The starting design is an antibody Fv that rests its heavy-chain loops against a mostly helical surface of a DUF2087 domain-containing protein from Microbacteriaceae.

Target: MSKFRPRDEYEALVYVIEFLARRHPAIDEDVIVGIVAEELERTSSVTVRSYIPELVERNTRRRLRDSVTPTAH

Starting design: VH: QVQLVQSGGGLVQPGGSLRVSCAASGFILGLYHLDWVRQAPGKGFEWVGRSVRKSGGTTTEYAASVRGRFTISRHTSEDLLYLELNTVKTEDTAVYFCARLRLRLGPGLELRNYLDIWGQGTMVTVSS VL: DIQMTQSPSSVSASVGDRVIITCRASQGISSYLAWYQQKPGRAPRLLIYDASTLQSGVPSRFSGRGSGTEFTLTINSLQPEDFATYYCQQYYSNSYTFGGGTKVEIK

Computed backbone of the complex, before any changes:
Amino acid sequence: MSKFRPRDEYEALVYVIEFLARRHPAIDEDVIVGIVAEELERTSSVTVRSYIPELVERNTRRRLRDSVTPTAH
Amino acid sequence: QVQLVQSGGGLVQPGGSLRVSCAASGFILGLYHLDWVRQAPGKGFEWVGRSVRKSGGTTTEYAASVRGRFTISRHTSEDLLYLELNTVKTEDTAVYFCARLRLRLGPGLELRNYLDIWGQGTMVTVSS
Amino acid sequence: DIQMTQSPSSVSASVGDRVIITCRASQGISSYLAWYQQKPGRAPRLLIYDASTLQSGVPSRFSGRGSGTEFTLTINSLQPEDFATYYCQQYYSNSYTFGGGTKVEIK
Repeated sequence: MSKFRPRDEYEALVYVIEFLARRHPAIDEDVIVGIVAEELERTSSVTVRSYIPELVERNTRRRLRDSVTPTAH
Repeated sequence: QVQLVQSGGGLVQPGGSLRVSCAASGFILGLYHLDWVRQAPGKGFEWVGRSVRKSGGTTTEYAASVRGRFTISRHTSEDLLYLELNTVKTEDTAVYFCARLRLRLGPGLELRNYLDIWGQGTMVTVSS
Repeated sequence: DIQMTQSPSSVSASVGDRVIITCRASQGISSYLAWYQQKPGRAPRLLIYDASTLQSGVPSRFSGRGSGTEFTLTINSLQPEDFATYYCQQYYSNSYTFGGGTKVEIK
């Protein structure tokens, strides 16, 4: 069975994980991997995939920021 | 289609060695943690070990019952996961499954894992 | 470790029956519970996660309920392909554990 995602997309997502892990050293990398995997799966029906790594990165950053940002009760 | 396809296994004598393989199809193996789980005949499931995805490489974790005897490895560029069983005992007789972890995050970023994709299983029989 | 206890250990049922399987956790696990179906000689299949969320491609006759320590899997109108063994799994802890299984057999 052939893969559904090109090798370039895979390499970009690995870079996203490594980049976000550096920016968030207090966050377990497994958390970042989990969010990236979830966001990637939400794109499974998308045909044009050139923006997928950027979309995944953006949404992952937002979820990380929202999870650690203190909120007024 | 997303699947894990296993190969290897068979009959091995106590003290011997055996390798089982797991190939990913339809997803990128290098983005996921992967587990080996075994099921002895007529019994429930027992966790064997985990291949943990980390920056700069992978790490492995093992159940106490197999630590020092079993080795988990990956070839992520080929989407392959291996379990090498060494110095096997009769109690290692089981069907061995590879499985993909799906991470769930709690409100405090607590890690929670269920197994969303399983391989078809590989029978390993340890017998004289 | 969190102990998972399933009941019954087996049930005999006919096509069209409603089957209810129970899973009890030794401590509160919120809703971090999955259900799997396993047929002889085959891979387990994820049916339900987060106690009540149906996995894609799983028939709507399967449903899950519960939180805390008590959980149920219900099969509404049992079909011939549903004869299998069902396992729960907690993932409240990273050290996940499984129930002992419930075998659903043809009557």

Numbering is sequential along each chain; binder residues are marked heavy or light. Heavy I28 and L31 lie against target Y10 and L13, while the leucines of CDR-H3 cover the area around target V31 and G34. Heavy R53, K54 and R102 form salt bridges with target E29, D28 and E41, respectively. Every structure and binding effect described here is computed, not measured.

## Variant 1

What does heavy L109V/L111Y with light S95R do?

Prediction: The modelled interface improves, making this the running best. Heavy Y111 keeps leucine's contacts with target D30 and V31 and adds a hydrogen bond to D28, a plausible but unisolated source of the gain. Heavy V109 only grazes the target, and light 95 stays unengaged.

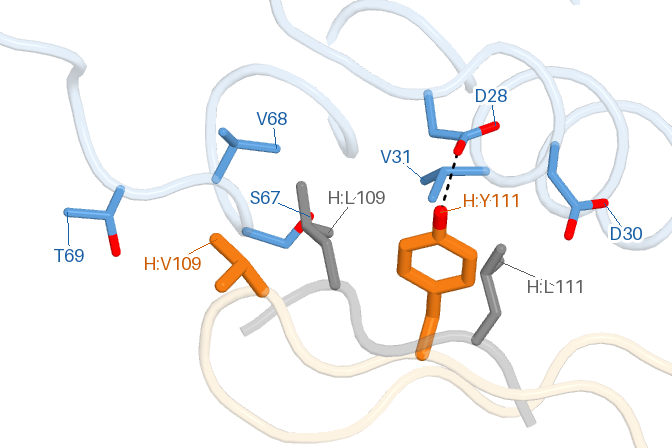
Heavy L111Y/L109V near target D28, D30, V31 and S67, with old side chains gray, new ones orange and target residues blue. Only one of the repeated predictions is pictured each time, with dashes for its possible hydrogen bonds; the discussion ignores those that don't recur across predictions.

## Variant 2

How does heavy S55V fare?

Prediction: The swap is computed to be favorable and is kept. Valine gives up serine's side-chain hydrogen bond to target E29 but retains the backbone one. Its methyl groups nestle against target I17, E18 and E29, which probably repays the loss.

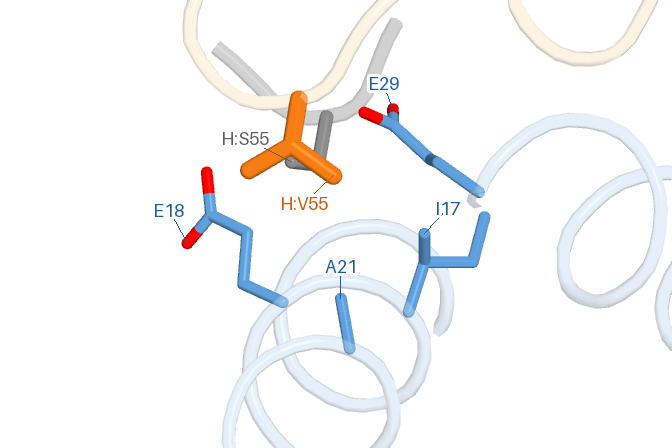
Heavy S55V beside target I17, E18 and E29.

## Variant 3

What follows from heavy V52K?

Prediction: It is inferior by the score and is dropped. Neither residue holds steady contact from this CDR-H2 position, yet the binder shifts and heavy H33 and N113 lose contacts with target D30. The effect appears indirect.

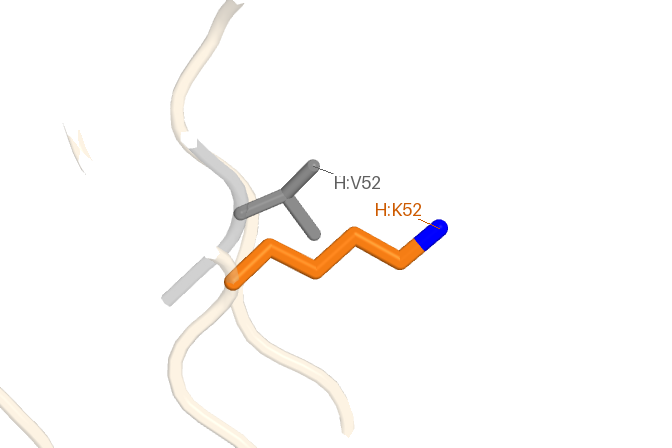
Heavy V52K, with no target residue close enough to draw.

## Variant 4

What about heavy L103Y/V109A/N113K in CDR-H3?

Prediction: The modelled interface deteriorates, so the running best stands. Heavy Y103 covers target G34 as leucine does, while heavy A109 falls out of reach and heavy K113 loses asparagine's hydrogen bond to target D30. These losses may explain the result.

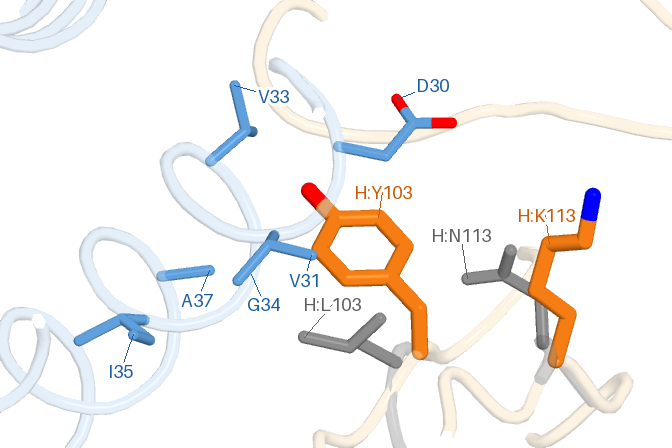
Heavy L103Y/N113K near target D30 and G34.

## Variant 5

How does heavy R53F compare?

Prediction: It is far inferior by the score and is discarded. A salt bridge with target E29 gives way to ring contact with Y10. The binder moves and heavy Y111 releases target D28, so the cost may lie partly in that rearrangement.

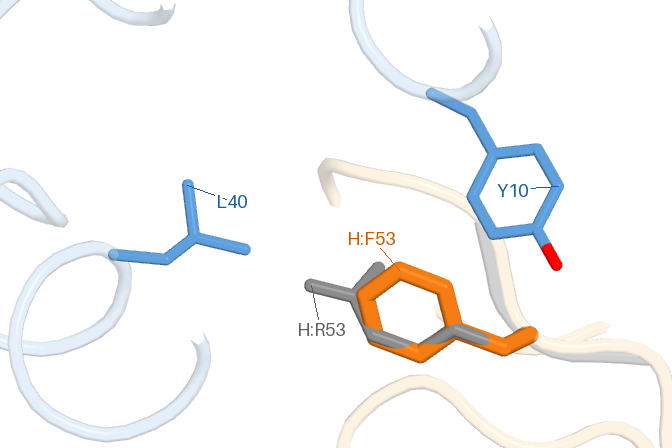
Heavy R53F near target Y10 and L40, with the old binder laid onto the new pose.

## Variant 6

What happens with heavy I28R in CDR-H1?

Prediction: The swap is predicted to be severely damaging and is not kept. Isoleucine leans on target Y10, whereas arginine finds no lasting partner and the pose changes. That aromatic ring seems to prefer a nonpolar neighbor.

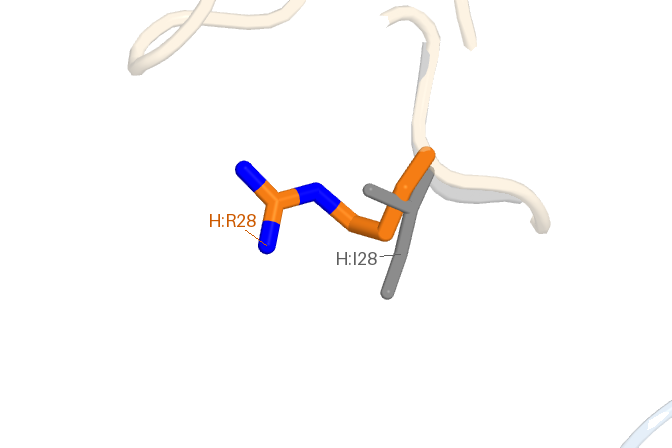
Heavy I28R, with the old binder laid onto the new pose and no target residue near enough to draw.

## Variant 7

What does heavy L105F bring?

Prediction: It is computed to be unfavorable, and leucine stays. Leucine fits against target V31 and I35, but phenylalanine meets G34 instead, and heavy N113 loses its bond to target D30. A branched chain probably suits this aliphatic patch better than a flat ring.

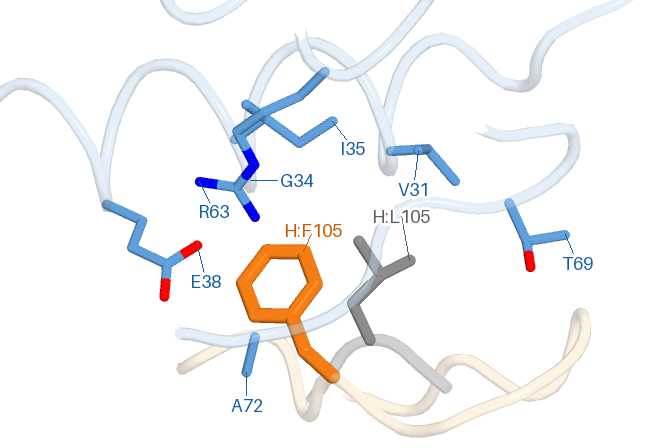
Heavy L105F beside target V31, G34 and I35.

## Variant 8

How does heavy H33P/V52K/R53Y/R102Q turn out?

Prediction: Its predicted affinity is lower, and the running best is unchanged. Heavy K52 pairs with target D30 as heavy P33 gives up histidine's bond there. Heavy Y53 trades the salt bridge to target E29 for nonpolar contact with V14, I17 and V33. Heavy Q102 forfeits the salt bridge to target E41, and heavy Y111 leaves target D28; these losses may outweigh the gains.

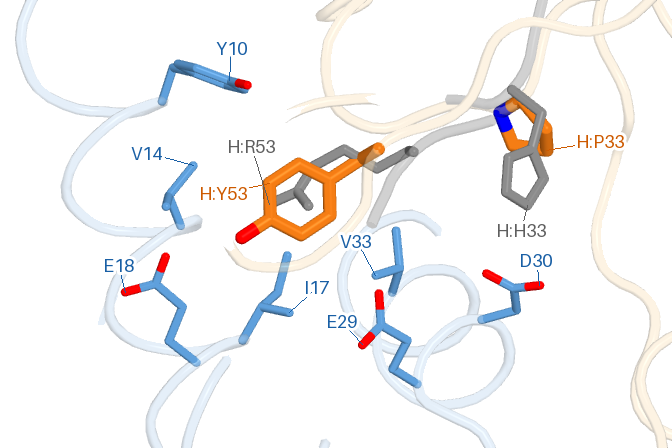
Heavy R53Y/H33P near target V14, I17, D30 and V33.

## Variant 9

What is the effect of heavy P107Y?

Prediction: It is computed to be strongly unfavorable and is dropped. Proline has no stable target contact, and the variant cannot be placed reliably, so contacts offer no explanation. Proline's rigidity may help shape CDR-H3.

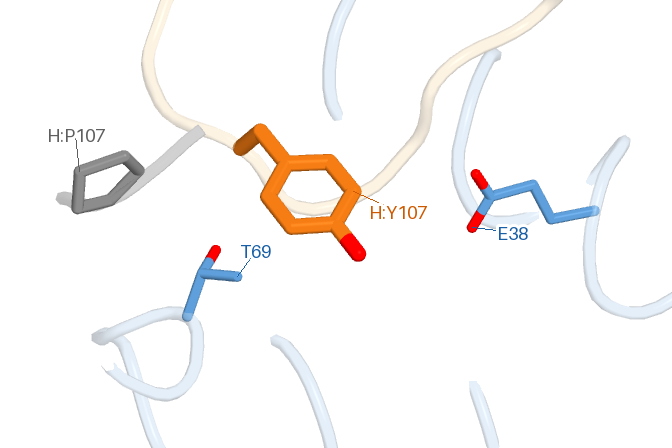
Heavy P107Y, laid onto the earlier pose, near target E38 and T69.

## Variant 10

What comes of the reversal heavy V109L?

Prediction: The predicted affinity is higher, and leucine rejoins the running best. Where valine only brushes the surface, the longer chain settles against target I27 and S67. Variant 1 therefore probably gains despite its valine.

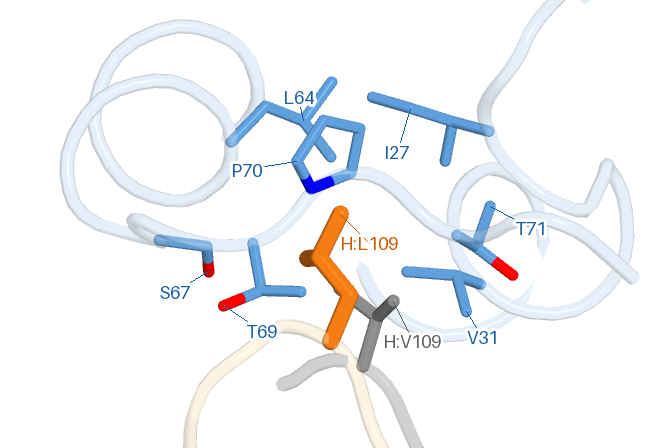
Heavy V109L beside target I27, V31 and S67.

## Variant 11

Where does heavy V55S/R102K/Y111G lead?

Prediction: The modelled interface deteriorates, and none of the swaps is kept. Heavy K102 preserves the salt bridge with target E41. The likelier costs are heavy G111, which loses tyrosine's hold on target D28, D30 and V31, and heavy S55, which undoes a favorable swap.

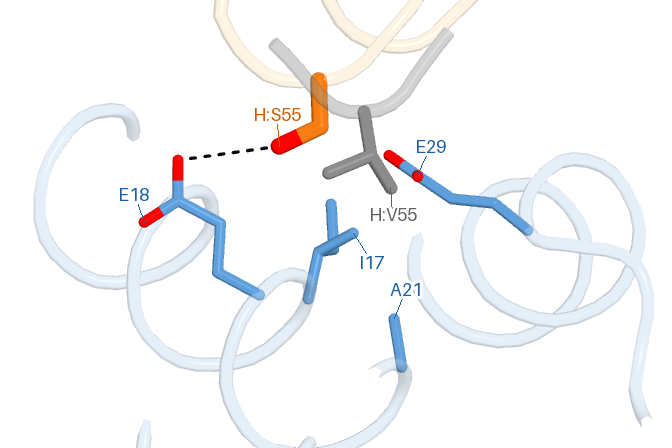
Heavy V55S beside target I17, E18 and E29.

## Variant 12

And heavy L31M/L103A/L109M?

Prediction: This variant is far inferior by the score and is set aside. Both methionines still reach the target, but heavy A103 surrenders most of leucine's contact with target G34 and I35, and the binder shifts. Uncovering that helix may matter, though no swap is tested alone.

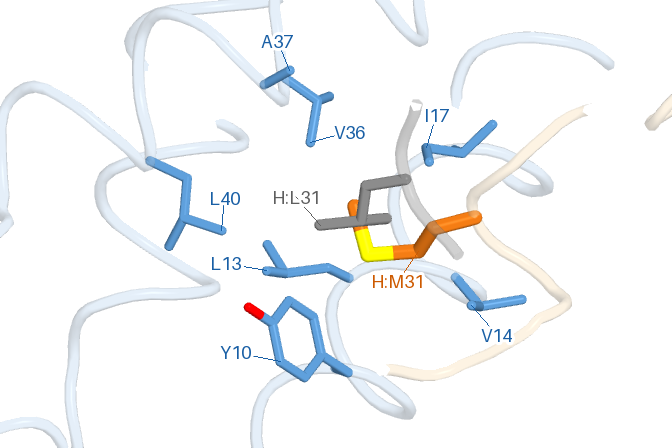
Heavy L31M near target Y10, L13, V14 and A37.

## Variant 13

What results from heavy G30P/G108A/L109F?

Prediction: The combination is predicted to be highly damaging and is dropped. No trustworthy placement emerges, leaving no contacts to compare. Replacing glycines may strain the loops, or phenylalanine may fit poorly where leucine meets target I27 and S67.

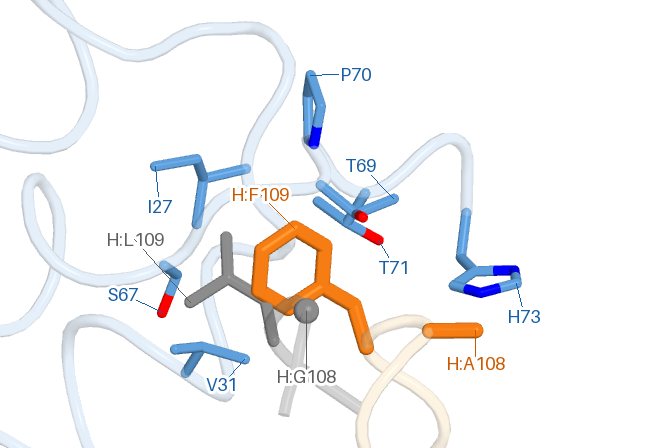
Heavy L109F/G108A, laid onto the earlier pose, near target I27, V31 and S67.

## Variant 14

How does heavy L31F/V52K with light N94S fare?

Prediction: It is superior by the score, and all three swaps carry forward. Heavy F31 keeps leucine's partners, target Y10 and A37, and extends to L13, I17, V33 and L40. Burying this hydrophobic patch may help, although heavy R53 also gains a salt bridge to target D30. Heavy K52 and light S94 make no lasting contact.

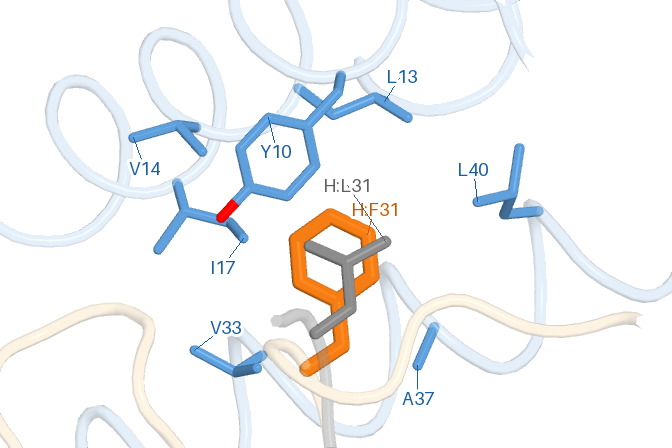
Heavy L31F among target Y10, L13, I17, V33, A37 and L40.

## Variant 15

What does heavy I28E/L103Y/Y111L do?

Prediction: The modelled interface deteriorates sharply, so the running best stands. Heavy E28 still meets target Y10 but loses R5 and L40, and heavy L111 cannot make tyrosine's hydrogen bonds to target D28 and D30. In the shifted pose, heavy Y103 spreads onto target V33 and A37, apparently without compensating.

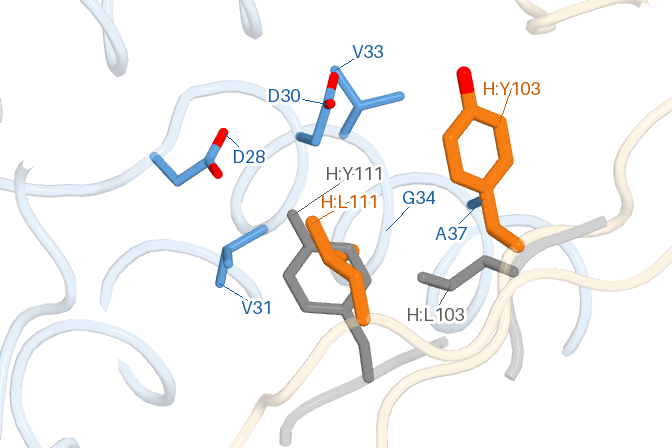
Heavy Y111L/L103Y near target D28, D30 and G34, with the old binder laid onto the new pose.

## Variant 16

What happens with heavy F31L/H33P/R53F/L115I?

Prediction: The set is predicted to be advantageous and is kept. Heavy L31 retreats to target Y10 and A37, while heavy F53 covers target V14, I17 and V33. Heavy 33 and 53 give up their bonds to target D30, which now pairs with heavy K52. Heavy 115 remains unengaged. Since heavy R53F alone is far inferior in variant 5, the ring seems to depend on its neighbors, perhaps on lysine taking over the acid.

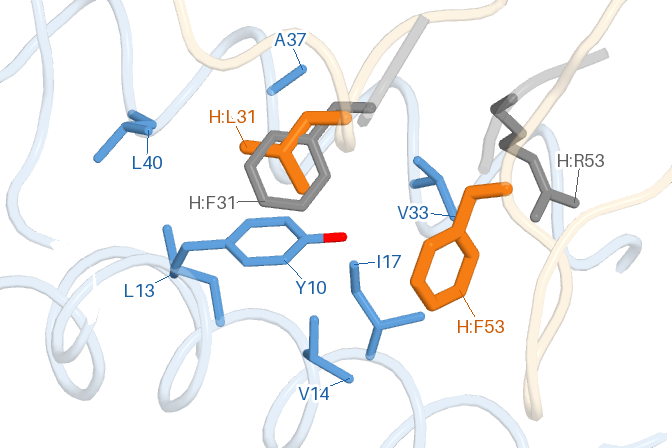
Heavy F31L/R53F near target Y10, V14, I17 and V33.

## What the target wants

Variant 16 is the overall best, far superior to the start by the score, with a confidently modelled interface. It carries heavy H33P/V52K/R53F/S55V/L111Y/L115I and light N94S/S95R.

Final design: VH: QVQLVQSGGGLVQPGGSLRVSCAASGFILGLYPLDWVRQAPGKGFEWVGRSKFKVGGTTTEYAASVRGRFTISRHTSEDLLYLELNTVKTEDTAVYFCARLRLRLGPGLEYRNYIDIWGQGTMVTVSS VL: DIQMTQSPSSVSASVGDRVIITCRASQGISSYLAWYQQKPGRAPRLLIYDASTLQSGVPSRFSGRGSGTEFTLTINSLQPEDFATYYCQQYYSSRYTFGGGTKVEIK

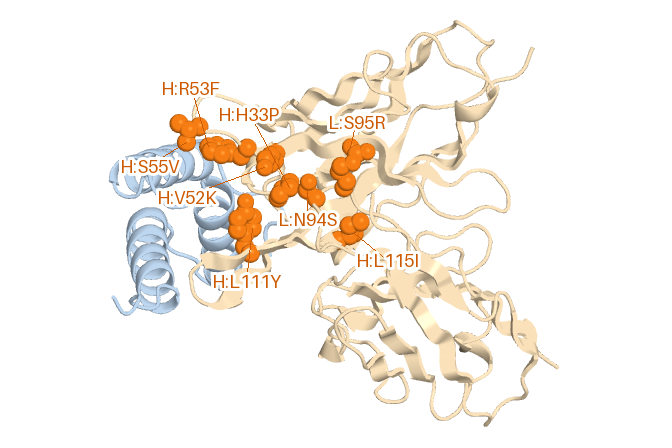
The final complex, with the target pale blue, the binder pale orange and side chains that differ from the start as orange spheres.

The predictions favor nonpolar cover from the heavy chain: heavy I28 and L31 around target Y10, heavy V55 against target E18 and E29, leucines at heavy 103 and 105 over target V31 and I35, and heavy L109 reaching target I27. Heavy F53 suits target V14, I17 and V33 in a combination that includes heavy K52 and P33.

They also favor polar partners for the target's acids: heavy Y111 hydrogen-bonding to target D28 and D30, heavy K52 pairing with target D30, and heavy Y32 and a positive heavy 102 meeting target E41. The light-chain swaps have no demonstrated role.

The predictions argue against charge at heavy 28, phenylalanine at heavy 105, tyrosine at heavy 107 and, less certainly, replacing heavy L103 or Y111. They also disfavor heavy V52K or R53F on its own, so these neighboring positions are best judged together.